# Fitting a minibinder to a Synechococcus nucleotidyltransferase domain

How does a small helical protein grip a surface that mixes oily side chains with charged ones? On this nucleotidyltransferase domain-containing protein from Synechococcus, tryptophan, proline and isoleucine lie near lysine, arginine and aspartate. Covering nonpolar groups is generally favorable, while taking water from a charge is costly unless a partner replaces it.

Target sequence: MSQDIAYKKSNKITPWAVTEAKIAQVLERLLLDGSSAKIIIFGSAVRGELQFANDLDLMVIEKNISNRYQEIIRLRKLLSDVLIPIDLVVTTEESFSERSLIPGTIEYQAALQGRVLYEAS

Starting binder, 71 residues: LSFYFFFFMRKFLKDDNIEKGIELYNQFLDDVHKIVQQRINSDDEDLPIKSEDELDKIFKDVFEKYKKRLQ

Computed backbone of the complex, before any changes:
């Protein structure tokens, strides 16, 4: 906690700062993986607060998922060489289409406020 | 999940040894991943990960190993 404050006072960017370059690296890994139908970032990184974002809120939407929790871990390992704290949400196209219309869901927030990095045609 | 990321990073930030923090965090994730993959690839149909609570338990159990190492 206090170490993070001291780091900011020195005007240094922490090694885990969310940057456009790291977002591009995340996108690259997900596209090479090939399982994503749609990729959305949202939260503070999108509200024009990139330099102050503590993490990257990332939604990965896939056509089919056999087990959501297993897929979360697979994707976290896939992205582990990009040094940012990622808040990962993994869901299906079907679930996203339904839940993005329901206020209060994370899918609604991503649809309303998010930045689409990729969408398969 | 960012709790674990920050635990490892903050542990080494003071000593300007963030590379060690990154290394240990990645090892931690790799250990969790192997357990998850083992359950997926096992012929034991009892225990695919079926809930967030089960995943949380795997993270916590693995984390205790690293917590002890850093004490």
């Amino acid at each position: 906690m206090s170490q993070d404050i001291a780091y900011k006072k020195s005007n240094k960017i922490t090694p885990w700062a969310v940057t456009e370059a790291k977002i591009a690296q995340v996108l690259e890994r997900l596209l090479l993986d090939g399982s994503s139908a749609k990729i959305i970032i949202f939260g503070s990184a999108v509200r024009g607060e990139l330099q102050f974002a503590n993490d990257l809120d990332l939604m990965v939407i896939e056509k089919n998922i056999s087990n959501r929790y297993q897929e979360i871990i697979r994707l976290r390992k896939l992205l582990s060489d990009v040094l940012i704290p990622i808040d990962l949400v993994v869901t299906t196209e079907e679930s996203f289409s339904e839940r993005s219309l329901i206020p209060g869901t994370i899918e609604y927030q991503a649809a309303l406020q998010g930045r689409v990095l990729y969408e398969a045609s | 999940l960012s709790f674990y990321f920050f635990f490892f990073m903050r542990k080494f930030l003071k000593d300007d040894n963030i590379e060690k923090g990154i290394e240990l965090y990645n090892q931690f994730l790799d250990d969790v991943h192997k357990i998850v993959q083992q359950r997926i690839n096992s012929d034991d149909e009892d225990l695919p990960i079926k809930s967030e609570d089960e995943l949380d338990k795997i993270f916590k159990d693995v984390f205790e190993k690293y917590k002890k190492r850093l004490q």

All structures and effects described here come from computation, not measurement. Each variant is made from the baseline, the best design so far. Replaced residues belong to the binder, and their contact partners to the target.

## p.Leu1Tyr/p.Phe6Tyr/p.Lys14His/p.Ser51Gly

Terminal Leu1 touches target Arg76, and loop residue Ser51 grazes Tyr69. In helix 1, Phe6 rests on Trp16 and Pro85, while Lys14 has no steady partner. Are these replacements beneficial, detrimental or neutral?

Neutral, by prediction, so the baseline stays. The variant has no reliable pose from which to read contacts.

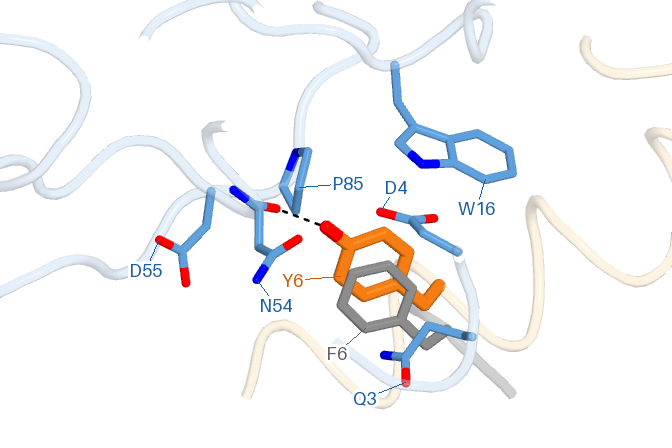
p.Phe6Tyr near target Trp16 and Pro85, with the old side chain gray, the new one orange and target residues blue. In every panel, a dashed line is a polar contact in that particular model; the text goes by what most predictions agree on, which may be fewer bonds.

## p.Phe6Arg/p.Leu55Ile

Phe6 covers target Trp16 and Pro85, and Leu55 in helix 3 meets Tyr69 and Ile73. Would this variant bind better or worse?

Neither; predicted binding is about the same, and the baseline stays. Arg6 keeps only Pro85 and Ile55 only Tyr69. Gains elsewhere, including a hydrogen bond from binder Ser2 to target Asp55, may offset the lost packing.

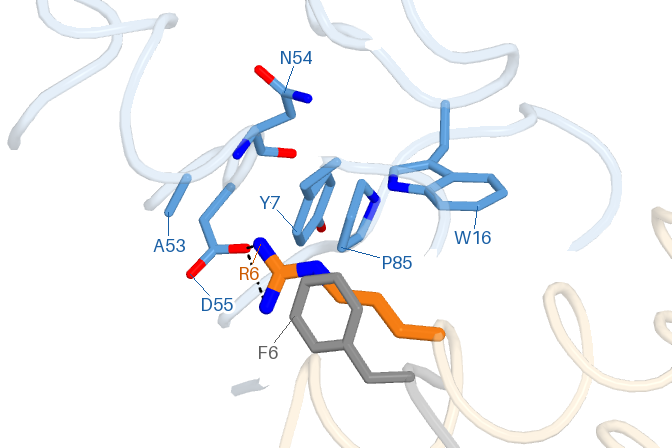
p.Phe6Arg near target Trp16, Asp55 and Pro85.

## p.His33Glu

His33 in helix 2 lies against target Ile73, Arg74 and Lys77. Does glutamate make a better binder?

Yes, it is predicted to, and this becomes the baseline. Glu33 keeps Ile73 and forms a salt bridge with Lys77. A negative charge probably suits this basic patch better than a mostly neutral histidine.

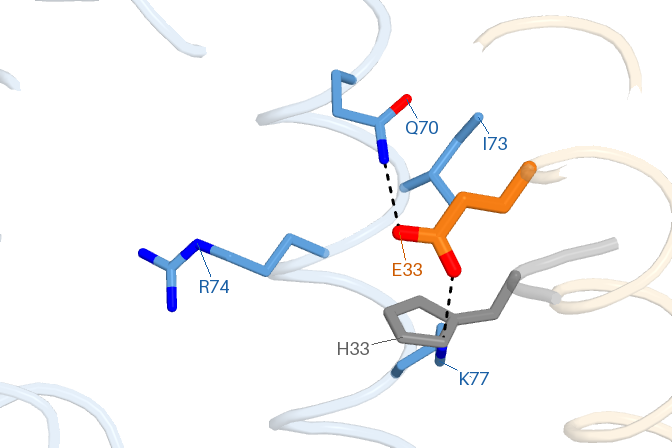
p.His33Glu beside target Ile73, Arg74 and Lys77.

## p.Ser2Tyr

Ser2, at the start of helix 1, only brushes target Asp55, Pro85, Ile86 and Asp87. Does tyrosine do anything to binding?

Not really, in the prediction, and the baseline stays. Tyr2 hydrogen-bonds to Asp55 and leans on it and Pro85, but these added contacts bring no evident gain.

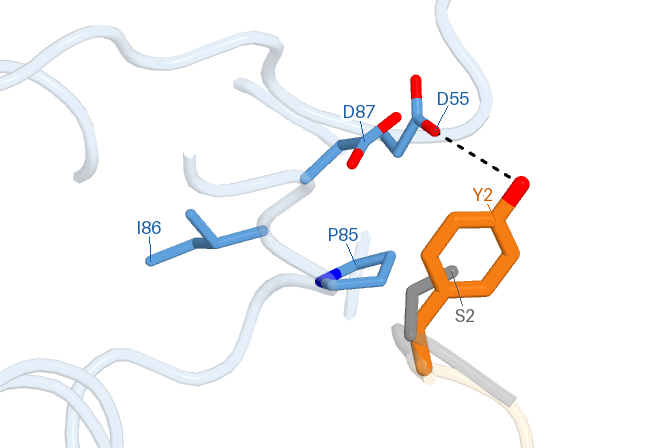
p.Ser2Tyr among target Asp55, Pro85, Ile86 and Asp87.

## p.Tyr25Asp

Tyr25 in helix 2 rests on target Ser80. Is aspartate here going to weaken binding?

Yes, predicted binding falls, and the variant is dropped. Its pose is uncertain, but a short, charged side chain plausibly cannot replace tyrosine's broad surface.

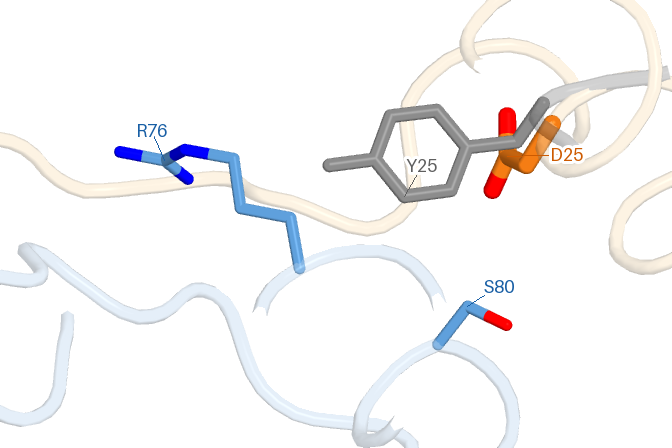
p.Tyr25Asp near target Arg76 and Ser80, with the variant laid onto the earlier design's pose.

## p.Ser2Phe/p.Tyr25Phe/p.Asp30Ala/p.Glu33Tyr

Ser2 skims the target around Pro85, and Tyr25 touches Ser80. In helix 2, Asp30 and Glu33 both pair with Lys77, and Glu33 also meets Ile73. Is this set helpful, harmful or neutral?

Harmful, as computed, so the baseline stays. No dependable pose emerges. Removing both acidic partners of Lys77 is a plausible cause, though the replacements cannot be separated.

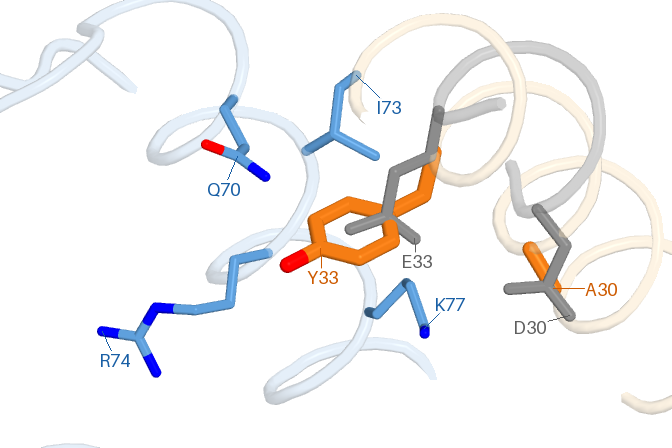
p.Glu33Tyr and p.Asp30Ala near target Ile73, Arg74 and Lys77.

## p.Leu13Asn/p.Val32Tyr

Leu13 in helix 1 covers target Pro15 and Trp16, while Val32 in helix 2 hardly reaches Ile73. For someone ordering this variant, is it a step up or down?

Far down: predicted binding drops sharply, and the baseline stays. With no trustworthy pose, the cause is open. Asparagine may be too polar for those rings, or tyrosine too bulky at position 32.

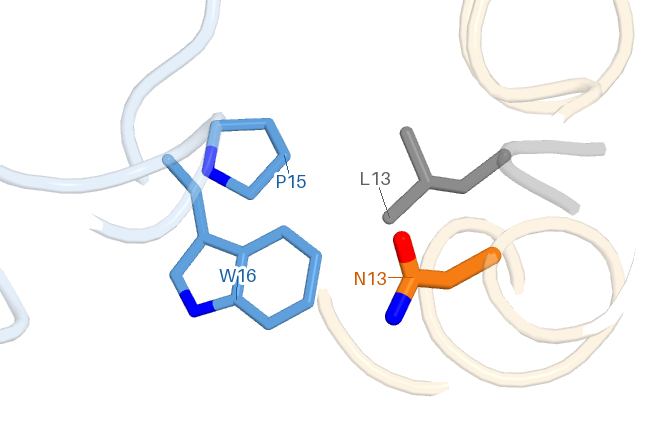
p.Leu13Asn beside target Pro15 and Trp16.

## p.Ser2Thr/p.Arg10Glu

In helix 1, Ser2 sits loosely by target Pro85 and its neighbors, and Arg10 lies on Trp16. Does this pair improve the binder?

Yes, by prediction, and both are carried forward. Thr2 settles against Pro85, while Glu10 retains the Trp16 contact and adds a hydrogen bond to it. Threonine's extra methyl and glutamate's ability to accept a hydrogen bond could each contribute.

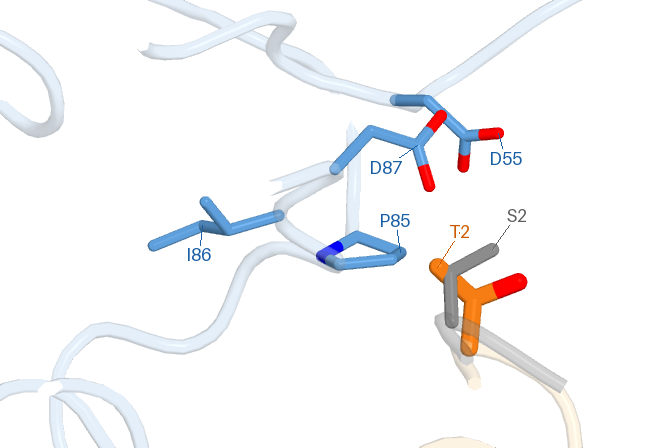
p.Ser2Thr among target Asp55, Pro85, Ile86 and Asp87.

## p.Met9Ala/p.Glu10Val/p.Val36Asn/p.Ile49Val

Met9 and Glu10 in helix 1 touch target Trp16, Glu10 also through a hydrogen bond. Val36 in helix 2 meets Gln70 and Ile73, and loop residue Ile49 meets Tyr69. Do these replacements affect binding at all?

Yes, they are predicted to weaken it, and none is kept. Ala9 leaves Trp16, Val10 touches it without the hydrogen bond, and Val49 loses steady contact. Asn36 keeps its partners and hydrogen-bonds to Gln70, apparently too little to repay those losses.

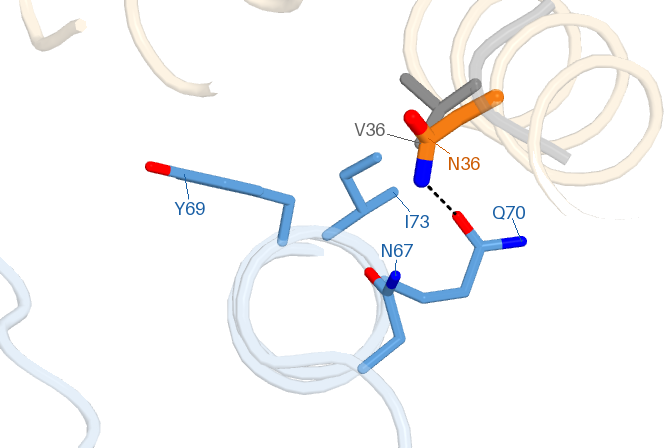
p.Val36Asn near target Tyr69, Gln70 and Ile73.

## p.Glu10Leu/p.Ile40Tyr

Glu10 hydrogen-bonds to target Trp16, and Ile40 in helix 2 fits against Asn67 and Gln70. Will this variant bind worse?

Yes, in the prediction, so the baseline stays. Leu10 still touches Trp16, but its side chain cannot hydrogen-bond, and Tyr40 keeps only Asn67. Either loss could be responsible.

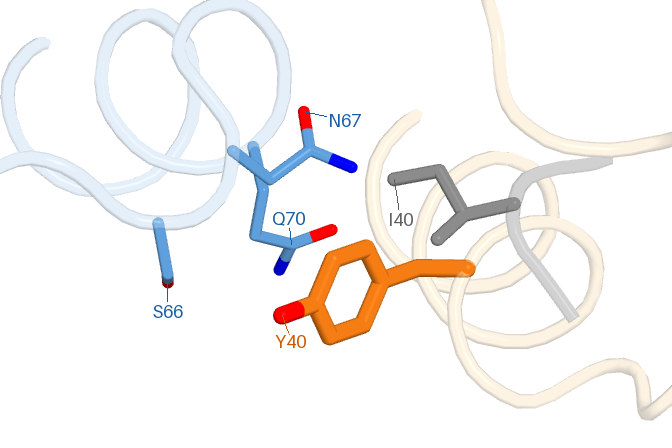
p.Ile40Tyr near target Ser66, Asn67 and Gln70.

## p.Tyr25Phe/p.Leu29Phe

Along helix 2, Tyr25 contacts target Ser80, and Leu29 lies against Arg76 and Lys77. Are two phenylalanines beneficial, detrimental or neutral?

Strongly detrimental, by prediction, and neither is kept. The pose is unreliable. A rigid ring may crowd position 29, or the missing hydroxyl at position 25 may matter.

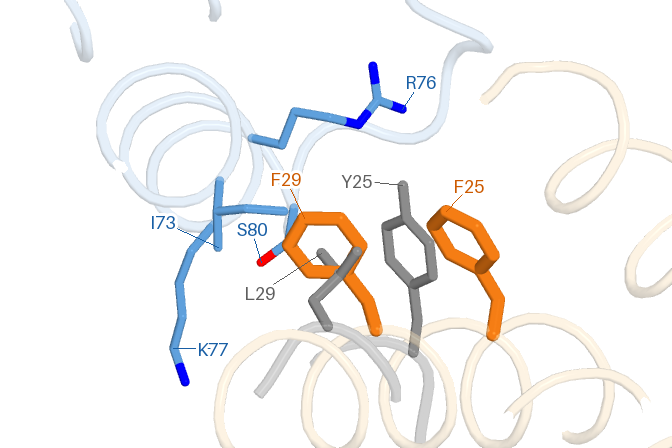
p.Leu29Phe and p.Tyr25Phe near target Arg76, Lys77 and Ser80.

## p.Leu1Ser

Leu1, at the binder's tip, leans on target Arg76. Would a serine version bind better or worse?

Better; predicted binding improves, and this becomes the baseline. A backbone hydrogen bond to Arg76 replaces the packing. A small residue may let the chain end approach the arginine more favorably.

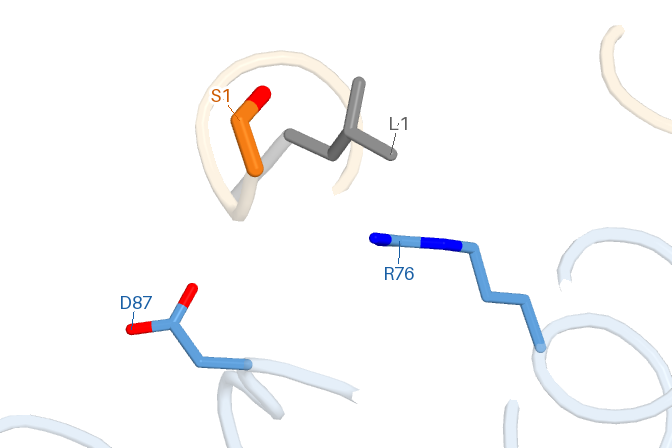
p.Leu1Ser near target Arg76 and Asp87.

## p.Phe6Leu/p.Asp15Glu

In helix 1, Phe6 spans target Trp16 and Pro85, while Asp15 has no lasting partner. Does this pair make a better binder?

Yes, as computed, and both join the baseline. Leu6 keeps both contacts, and Glu15 stays off the interface. Elsewhere, binder Val32 engages target Ile73, and binder Glu33 hydrogen-bonds to target Gln70. The binder may seat slightly differently, but neither replacement can be credited alone.

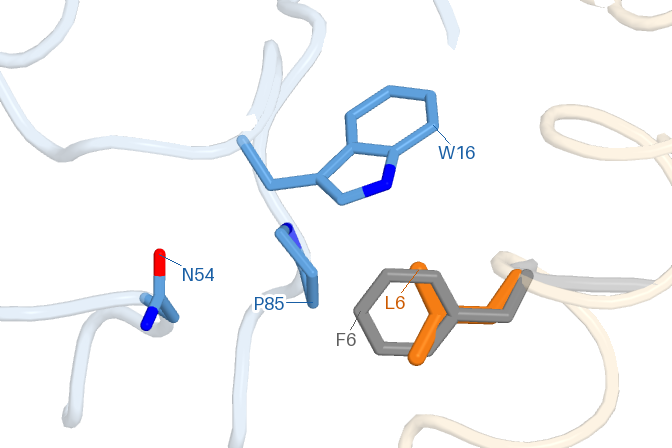
p.Phe6Leu near target Trp16 and Pro85.

## p.Gln37Lys/p.Glu52Asp/p.Glu54Asp/p.Tyr66Trp

Gln37 in helix 2 hydrogen-bonds to target Gln70. In helix 3, Glu52 forms a salt bridge with Arg68 and meets Tyr69 through packing and a backbone hydrogen bond, while Glu54 and Tyr66 lack steady partners. Does this set change binding?

Yes, it strengthens predicted binding, and all four are kept. Lys37 simply rests on Gln70, Asp52 retains only the salt bridge, and Asp54 and Trp66 stay off the interface. Binder Glu33 also loses its bond to Gln70, so the contacts do not explain the gain.

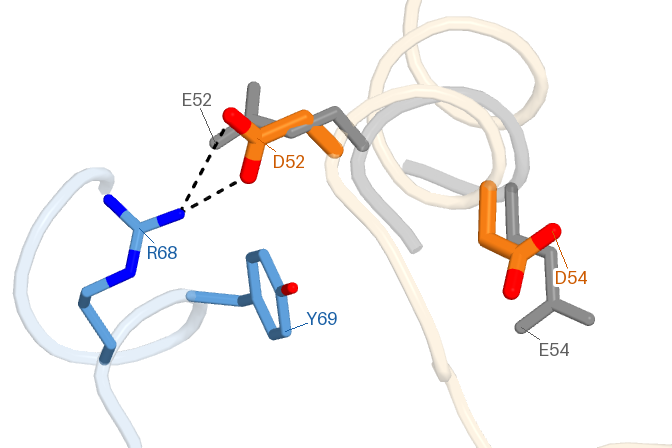
p.Glu52Asp and p.Glu54Asp with target Arg68 and Tyr69.

## p.Ile18Leu

Ile18 in helix 2 touches target Leu83. Is leucine going to bind worse?

No, about equally by prediction, and the baseline stays. Leu18 keeps Leu83, although binder Ile22 loses it. The two nonpolar isomers seem interchangeable in this setting.

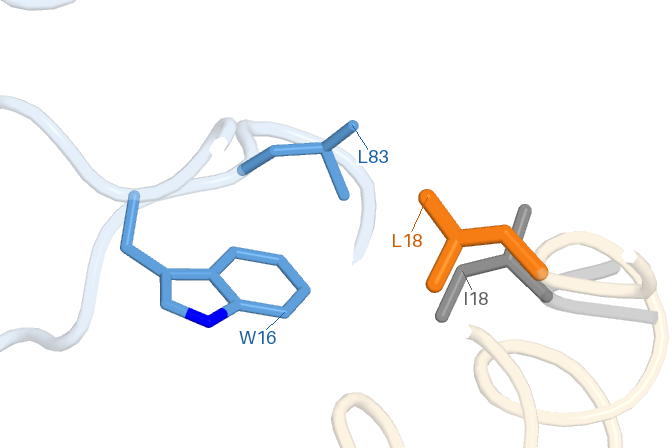
p.Ile18Leu near target Trp16 and Leu83.

## p.Leu13Tyr/p.Ile18Leu/p.Pro48Glu/p.Ser51Asn

Leu13 covers target Pro15 and Trp16, and Ile18 meets Leu83. In the loop before helix 3, Pro48 has no steady partner and Ser51 grazes Tyr69. Is this combination beneficial, detrimental or neutral?

Beneficial, by prediction, and all four are kept. Tyr13 holds Pro15 and Trp16, and Leu18 now reaches both as well as Leu83. Asn51 makes a backbone hydrogen bond to Tyr69, while Glu48 stays off the interface. Binder Glu10 loses its hydrogen bond to target Trp16. Fuller cover of the nonpolar patch may help, though p.Ile18Leu alone was neutral.

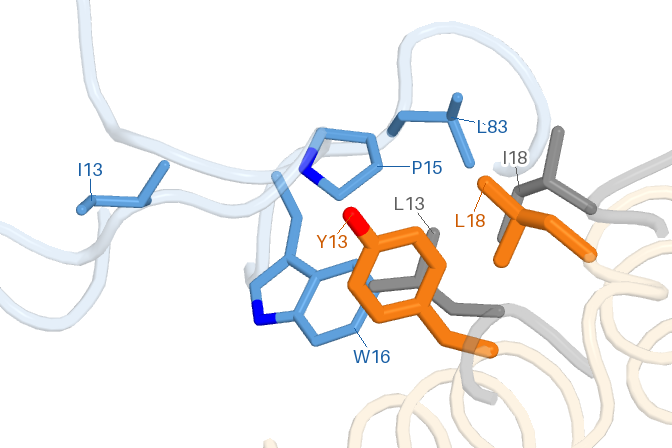
p.Leu13Tyr and p.Ile18Leu near target Pro15, Trp16 and Leu83.

## The resulting design

This last variant is the best overall, with a confidently modelled interface and far better predicted binding than the start.

Final binder: STFYFLFFMEKFYKEDNLEKGIELYNQFLDDVEKIVKQRINSDDEDLEIKNDDDLDKIFKDVFEKWKKRLQ

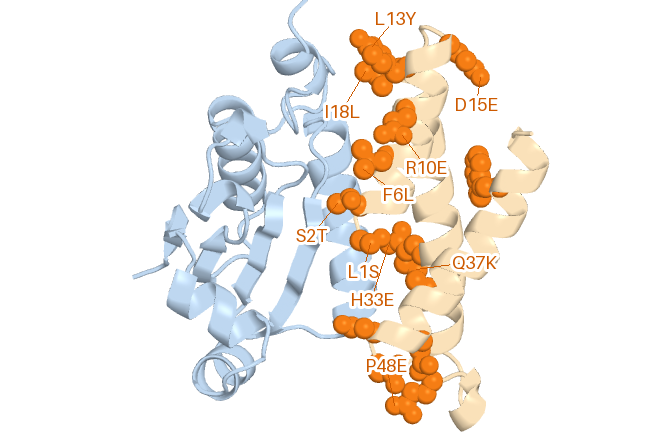
The final complex, with the target pale blue, the binder pale orange and side chains that differ from the start as orange spheres.

## What does this target want from a binder?

The predictions favor nonpolar cover over target Pro15, Trp16, Leu83 and Pro85, supplied by binder Phe5, Leu6, Met9, Tyr13, Leu18 and Ile22. Nearby, they favor serine at binder position 1 and, with less certainty, threonine at 2 and glutamate at 10, whose hydrogen bond is not a constant feature.

Along the target's helix, they favor acids facing basic residues: binder Asp30 and Glu33 at Lys77, and binder Asp52 at Arg68. Of these, only Glu33 was tested alone. Binder Tyr25 covers target Ser80, and binder Leu29 meets target Arg76 and Lys77. Nonpolar side chains at binder positions 32, 36, 40, 49, 55 and 59 line the target stretch from Asn67 to Ile73.

The predictions disfavor aspartate at binder position 25. On evidence from combined replacements only, they also caution against removing the acids at 30 and 33, shortening 9 and 49, placing asparagine at 13, or adding aromatic bulk at 29, 32 and 40. An extra hydrogen bond does not by itself ensure better predicted binding.